# Changing a minibinder against a Streptomyces DUF4352 protein

A tyrosine sits beside a phenylalanine on a loop of the target, a DUF4352 domain-containing protein from Streptomyces. The starting minibinder, 93 residues long, lays its third and fourth helices against this loop and the surface nearby. All structures and effects described here come from computer prediction, not from experiment.

Target sequence: MSPPPSPQTPTTYTPPRLAVGQTLRISTSPAEMANPVPGGIADVTLVDLDVTKSLSTEFYGVIKADPGEQIVVWTMKVKNTGPDQFDLYPLTDAKRWTSSGQVTQPQDVSVDESFINQPEPRPGETVTGRDAASVPDQDGTLEFADRLGVPMFEIAVTR

Starting binder: DEEIERLFEELEEAAEAEDEEEIVRLVEELLEAARRTGNPEIIERIERFAEAIRRTIERNEPPNTAIQREKLFRALLKLIKFIHRQARAILAQ

Each candidate is compared with the parent sequence, meaning the best design up to that point. Changes are always made in the binder.

## N60->H

Q: Binder N60, on helix 3, has no lasting contact with the target. What does N60->H do?

A: The modelled interaction stays about the same, and the parent sequence is kept. The histidine hydrogen-bonds to target N117 and the backbone of I116, but these bonds bring no evident gain.

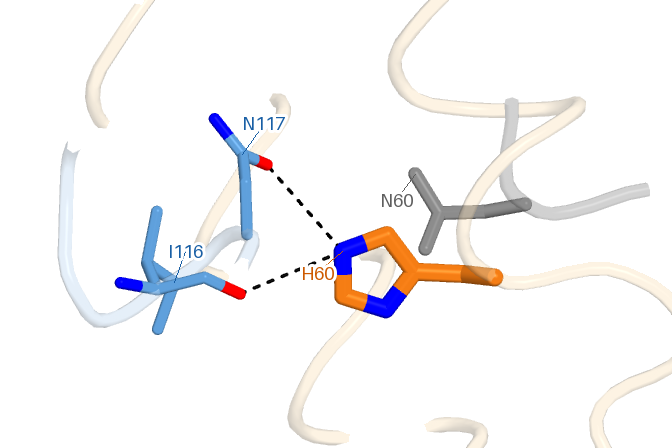
N60->H near target I116 and N117, with the old side chain gray, the new one orange and target residues blue. Only one of the repeated predictions is pictured each time, with dashes for its possible hydrogen bonds; the text goes by what most predictions agree on, which may be fewer bonds.

## L79->E

Q: On helix 4, L79 rests against target Y60. What follows from L79->E?

A: The modelled interaction gets much stronger, and this candidate becomes the parent sequence. Glutamate hydrogen-bonds to target Y60 and S110, while binder A52 loses touch with Y60. The spot probably suits a carboxylate because it offers hydroxyl groups that leucine cannot pair with.

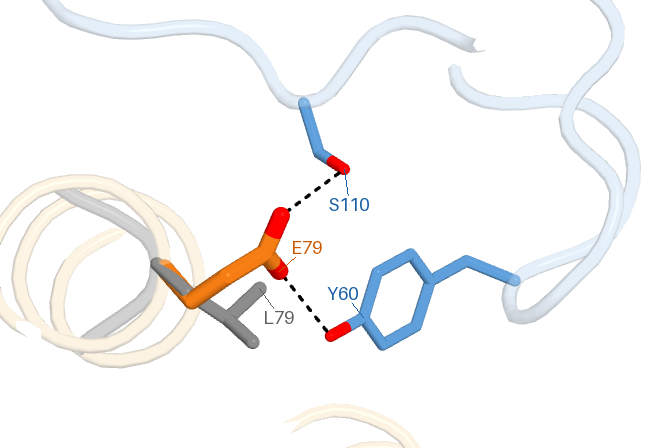
L79->E with target Y60 and S110.

## N60->H alongside E79

Q: N60 still has no regular partner on the target. How does N60->H fare with E79 in place?

A: This time the modelled interaction gets stronger, and H60 is carried forward. It hydrogen-bonds to target N117. Binder R59 and K78 gain salt bridges to target D112 and D108 respectively, and E79 settles against Y60. The histidine may pay off only once E79 has anchored the neighboring helix.

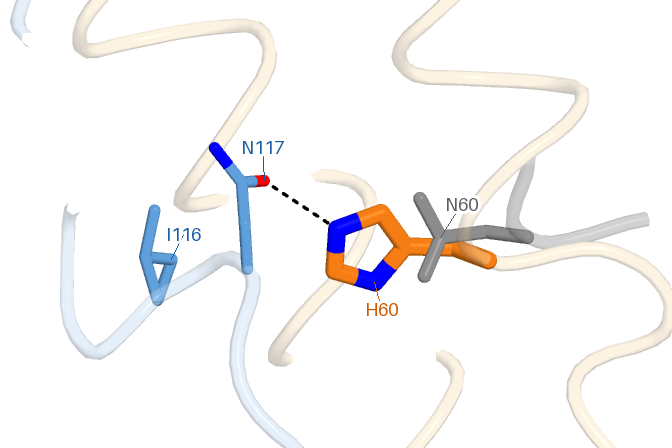
N60->H with target I116 and N117.

## K71->M

Q: K71, on helix 4, lies against target I116 and E120, forms a salt bridge with E120 and hydrogen-bonds to the Q118 backbone. What comes of K71->M?

A: The modelled interaction gets weaker, so lysine stays. Methionine touches target Y89 and I116, but nonpolar contact apparently cannot replace the bonds made by a charged tip.

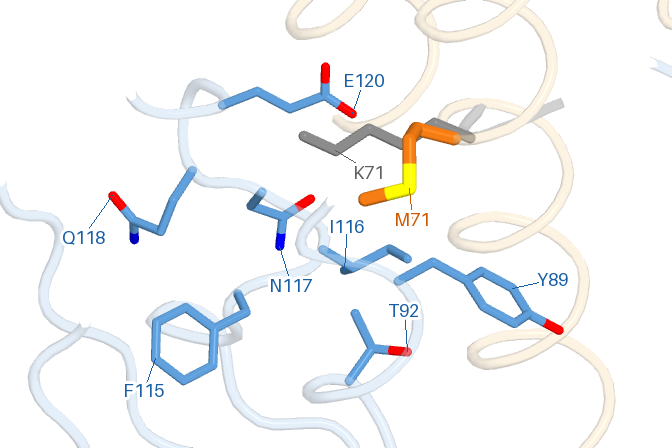
K71->M among target Y89, I116, Q118 and E120.

## R59->L and K71->Q

Q: R59, on helix 3, pairs with target D112 and touches N117, while K71 engages I116, Q118 and E120. What happens with R59->L and K71->Q together?

A: The pair makes the modelled interaction weaker and is dropped. L59 touches only target N117, and Q71 only I116. Binder K78 also loses its bridge to target D108. Removing positive charges from an acidic surface is the likely cost, though each change's share is unknown.

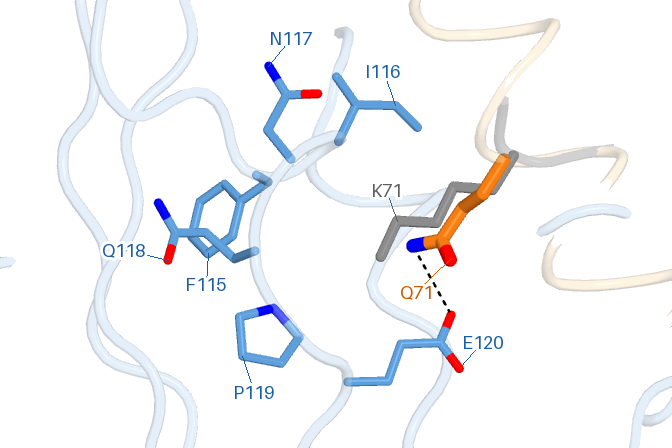
K71->Q near target I116, Q118 and E120.

## E70->L

Q: E70, on helix 4, forms a salt bridge with target R147. What is the effect of E70->L?

A: A weaker modelled interaction results, and E70 is retained. Leucine still touches R147 but cannot complement its charge, which probably explains the decline. Binder R59 and H60 also lose their bonds to target D112 and N117.

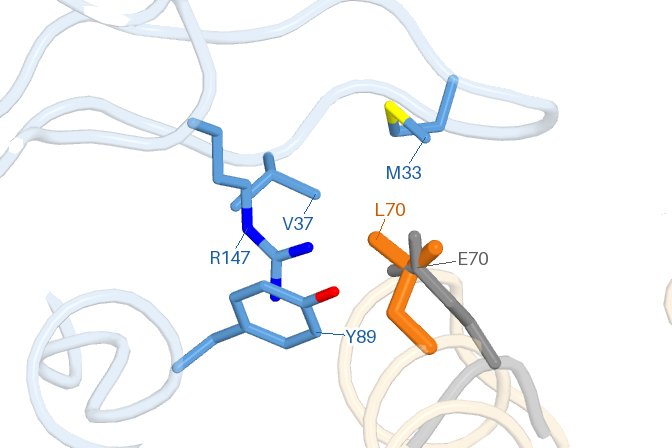
E70->L with target M33, V37, Y89 and R147.

## R55->V and K78->R

Q: R55, on helix 3, pairs with target E58 and covers F59. K78, on helix 4, pairs with target D108 and hydrogen-bonds to the T92 backbone. What do R55->V and K78->R do?

A: The modelled interaction is essentially unchanged, as is the parent sequence. V55 still touches target F59, and R78 touches D108, hydrogen-bonds to S114 and pairs with D131. Binder R59 switches from target D112 to E58. Having several acidic partners within reach may let gains offset losses.

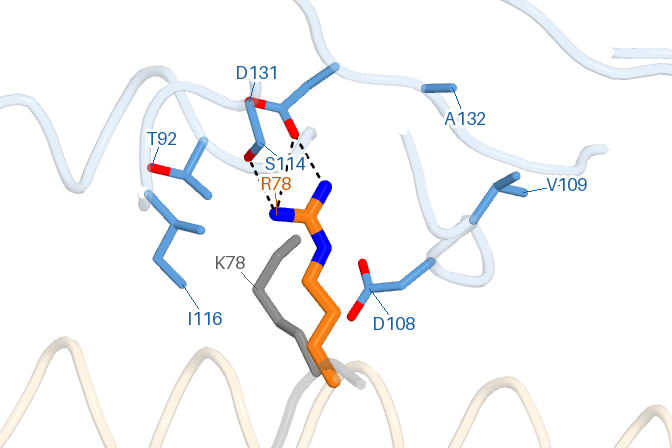
K78->R near target T92, D108, S114 and D131.

## A75->V and Q86->R

Q: On helix 4, A75 touches target I116 and Q86 touches target I63. How do A75->V and Q86->R fare together?

A: The modelled interaction gets much weaker, and neither is kept. The binder cannot be placed reliably, so its new contacts are unknown. Either larger side chain could crowd the interface, but that is conjecture.

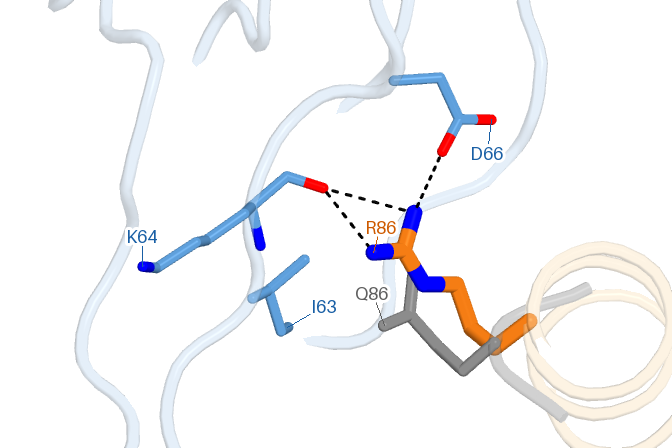
Q86->R near target I63, K64 and D66.

## Q86->D

Q: Q86 leans on target I63. What about Q86->D alone?

A: With aspartate the modelled interaction gets weaker, so glutamine remains. D86 makes no consistent target contact, and binder K78 loses its bridge to target D108. A neutral side chain of moderate length may suit the nonpolar I63 better than a charged one.

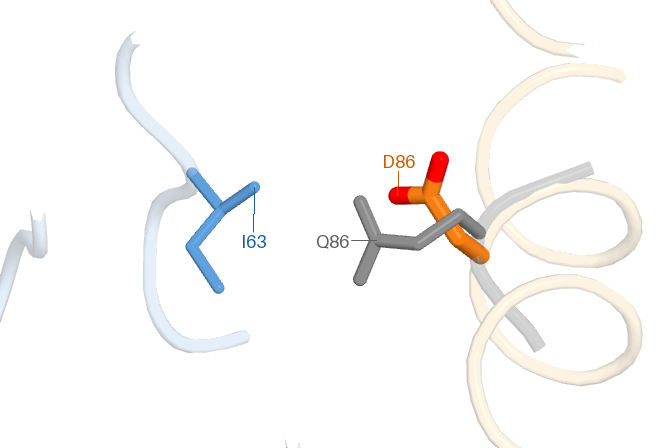
Q86->D beside target I63.

## R74->N and A89->K

Q: R74, on helix 4, touches target Y89 and I116, hydrogen-bonds to Y89, pairs with D93 and sits near the positive K95. Farther along, binder A89 grazes target D66. What follows from R74->N and A89->K?

A: The modelled interaction gets stronger, and both enter the parent sequence. N74 simply rests on target Y89, while K89 forms a salt bridge with target D66. The new bridge, relief of repulsion from K95, or both could be responsible.

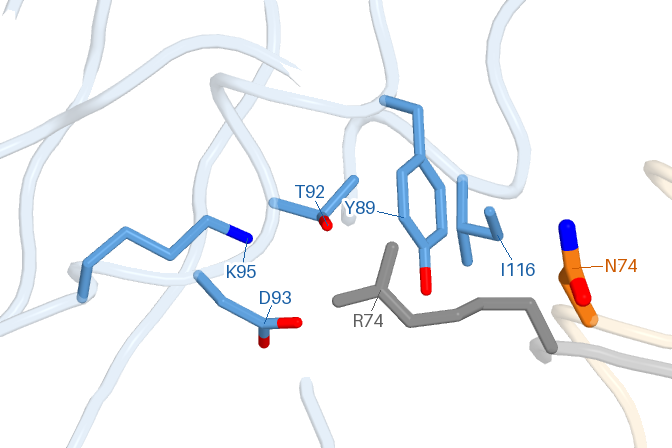
R74->N among target Y89, D93, K95 and I116.

## H60->R and K71->L

Q: H60 hydrogen-bonds to target N117, and K71 engages target I116, Q118 and E120. What comes of H60->R with K71->L?

A: The modelled interaction becomes much weaker, and both are discarded. R60 bonds to the target's I116 backbone instead, while L71 touches Y89 and E120 without polar bonds. Losing the lysine's charge is a plausible cause, though R60 may contribute.

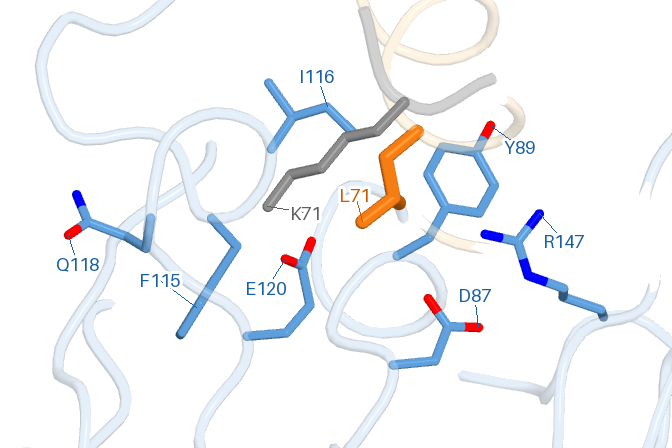
K71->L near target Y89, I116, Q118 and E120.

## R48->E

Q: R48, on helix 3, lies across target F59 and Y60. What does R48->E do?

A: The modelled interaction holds roughly level, and the parent sequence keeps arginine. Glutamate touches the same rings, suggesting that the side chain's carbon stem matters more here than its charge.

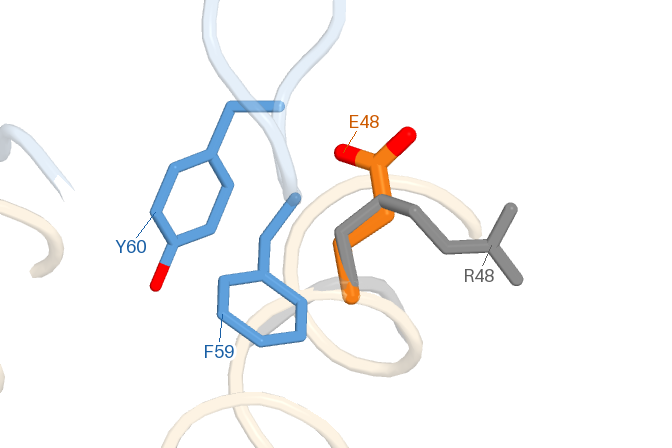
R48->E against target F59 and Y60.

## E79->T

Q: E79 touches target Y60 and hydrogen-bonds to Y60 and S110. How does E79->T fare?

A: Threonine makes the modelled interaction weaker and is not adopted. It still touches Y60, but the hydrogen bonds disappear and helix 3 contacts shift. Although polar, it is probably too short to link the target's hydroxyls.

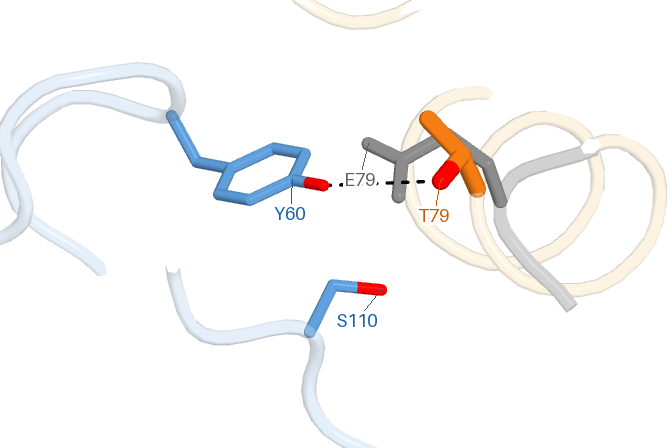
E79->T with target Y60 and S110.

## K71->V

Q: K71 runs along target I116 to bond with Q118 and E120. What happens with K71->V?

A: The modelled interaction gets much weaker, so K71 stays. Valine only brushes I116 and E120. Like the other replacements here it lacks the charge, and it seems to lack the reach as well.

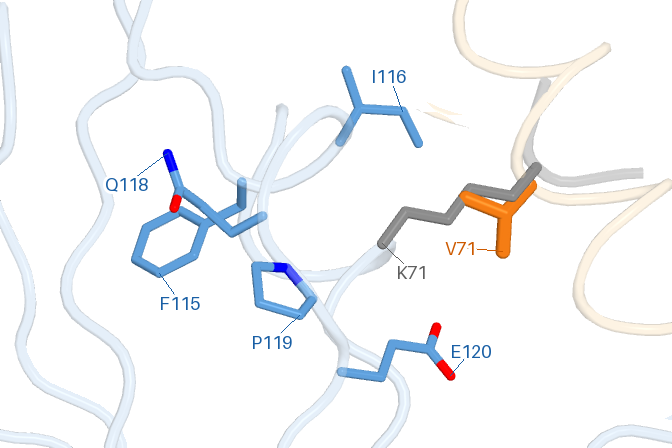
K71->V near target I116, Q118 and E120.

## E79->L

Q: E79 hydrogen-bonds to target Y60 and S110. What is the effect of E79->L, which restores the starting residue?

A: The modelled interaction is much weaker, and glutamate is kept. Leucine lies against Y60 without bonding to either hydroxyl, supporting the inference that those bonds give E79 its value.

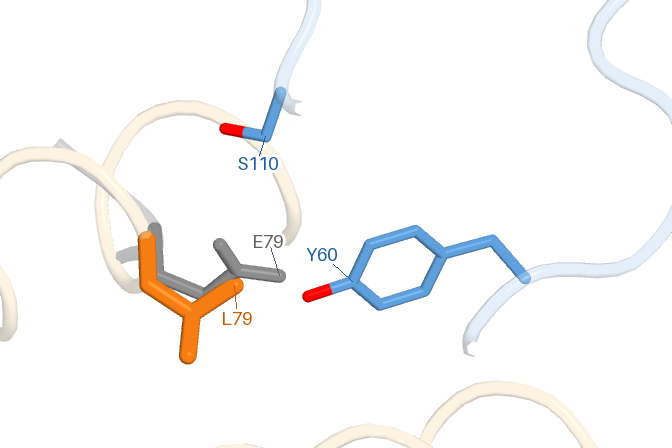
E79->L with target Y60 and S110.

## What this target wants

The best design carries N60->H, R74->N, L79->E and A89->K. Its modelled interaction is much stronger than that of the starting binder, and its interface is predicted with confidence.

Final binder: DEEIERLFEELEEAAEAEDEEEIVRLVEELLEAARRTGNPEIIERIERFAEAIRRTIERHEPPNTAIQREKLFNALLKEIKFIHRQARKILAQ

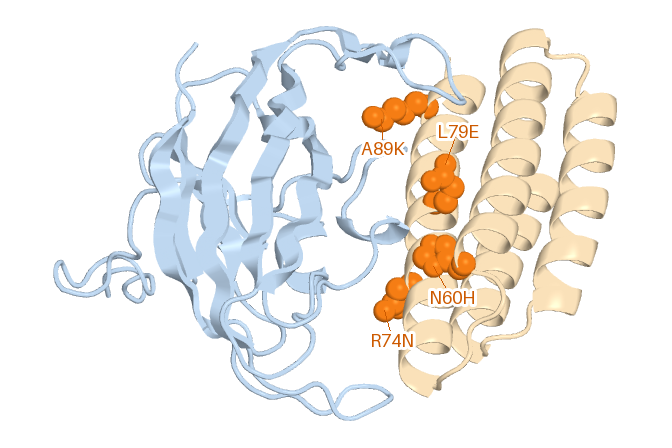
The final complex, with the target pale blue, the binder pale orange and side chains that differ from the start as orange spheres.

The predictions most clearly favor glutamate at binder position 79, hydrogen-bonded to target Y60 and S110, and lysine at 71, reaching target E120 and the Q118 backbone. They also favor an acid at 70 opposite target R147 and, with E79 present, histidine at 60 beside target N117. N74 and K89 are supported only as a pair.

Around these positions, binder R59 and K78 meet target aspartates, while helix 3, F82 and I83 cover the target's F59 and Y60 loop. Position 48 tolerates either charge.

The predictions argue against uncharged residues at 71, leucine at 70, leucine or threonine at 79, aspartate at 86, and V75 combined with R86. Wherever a nonpolar side chain alone replaces one of the charged anchors at 70, 71 or 79, the modelled interaction gets weaker.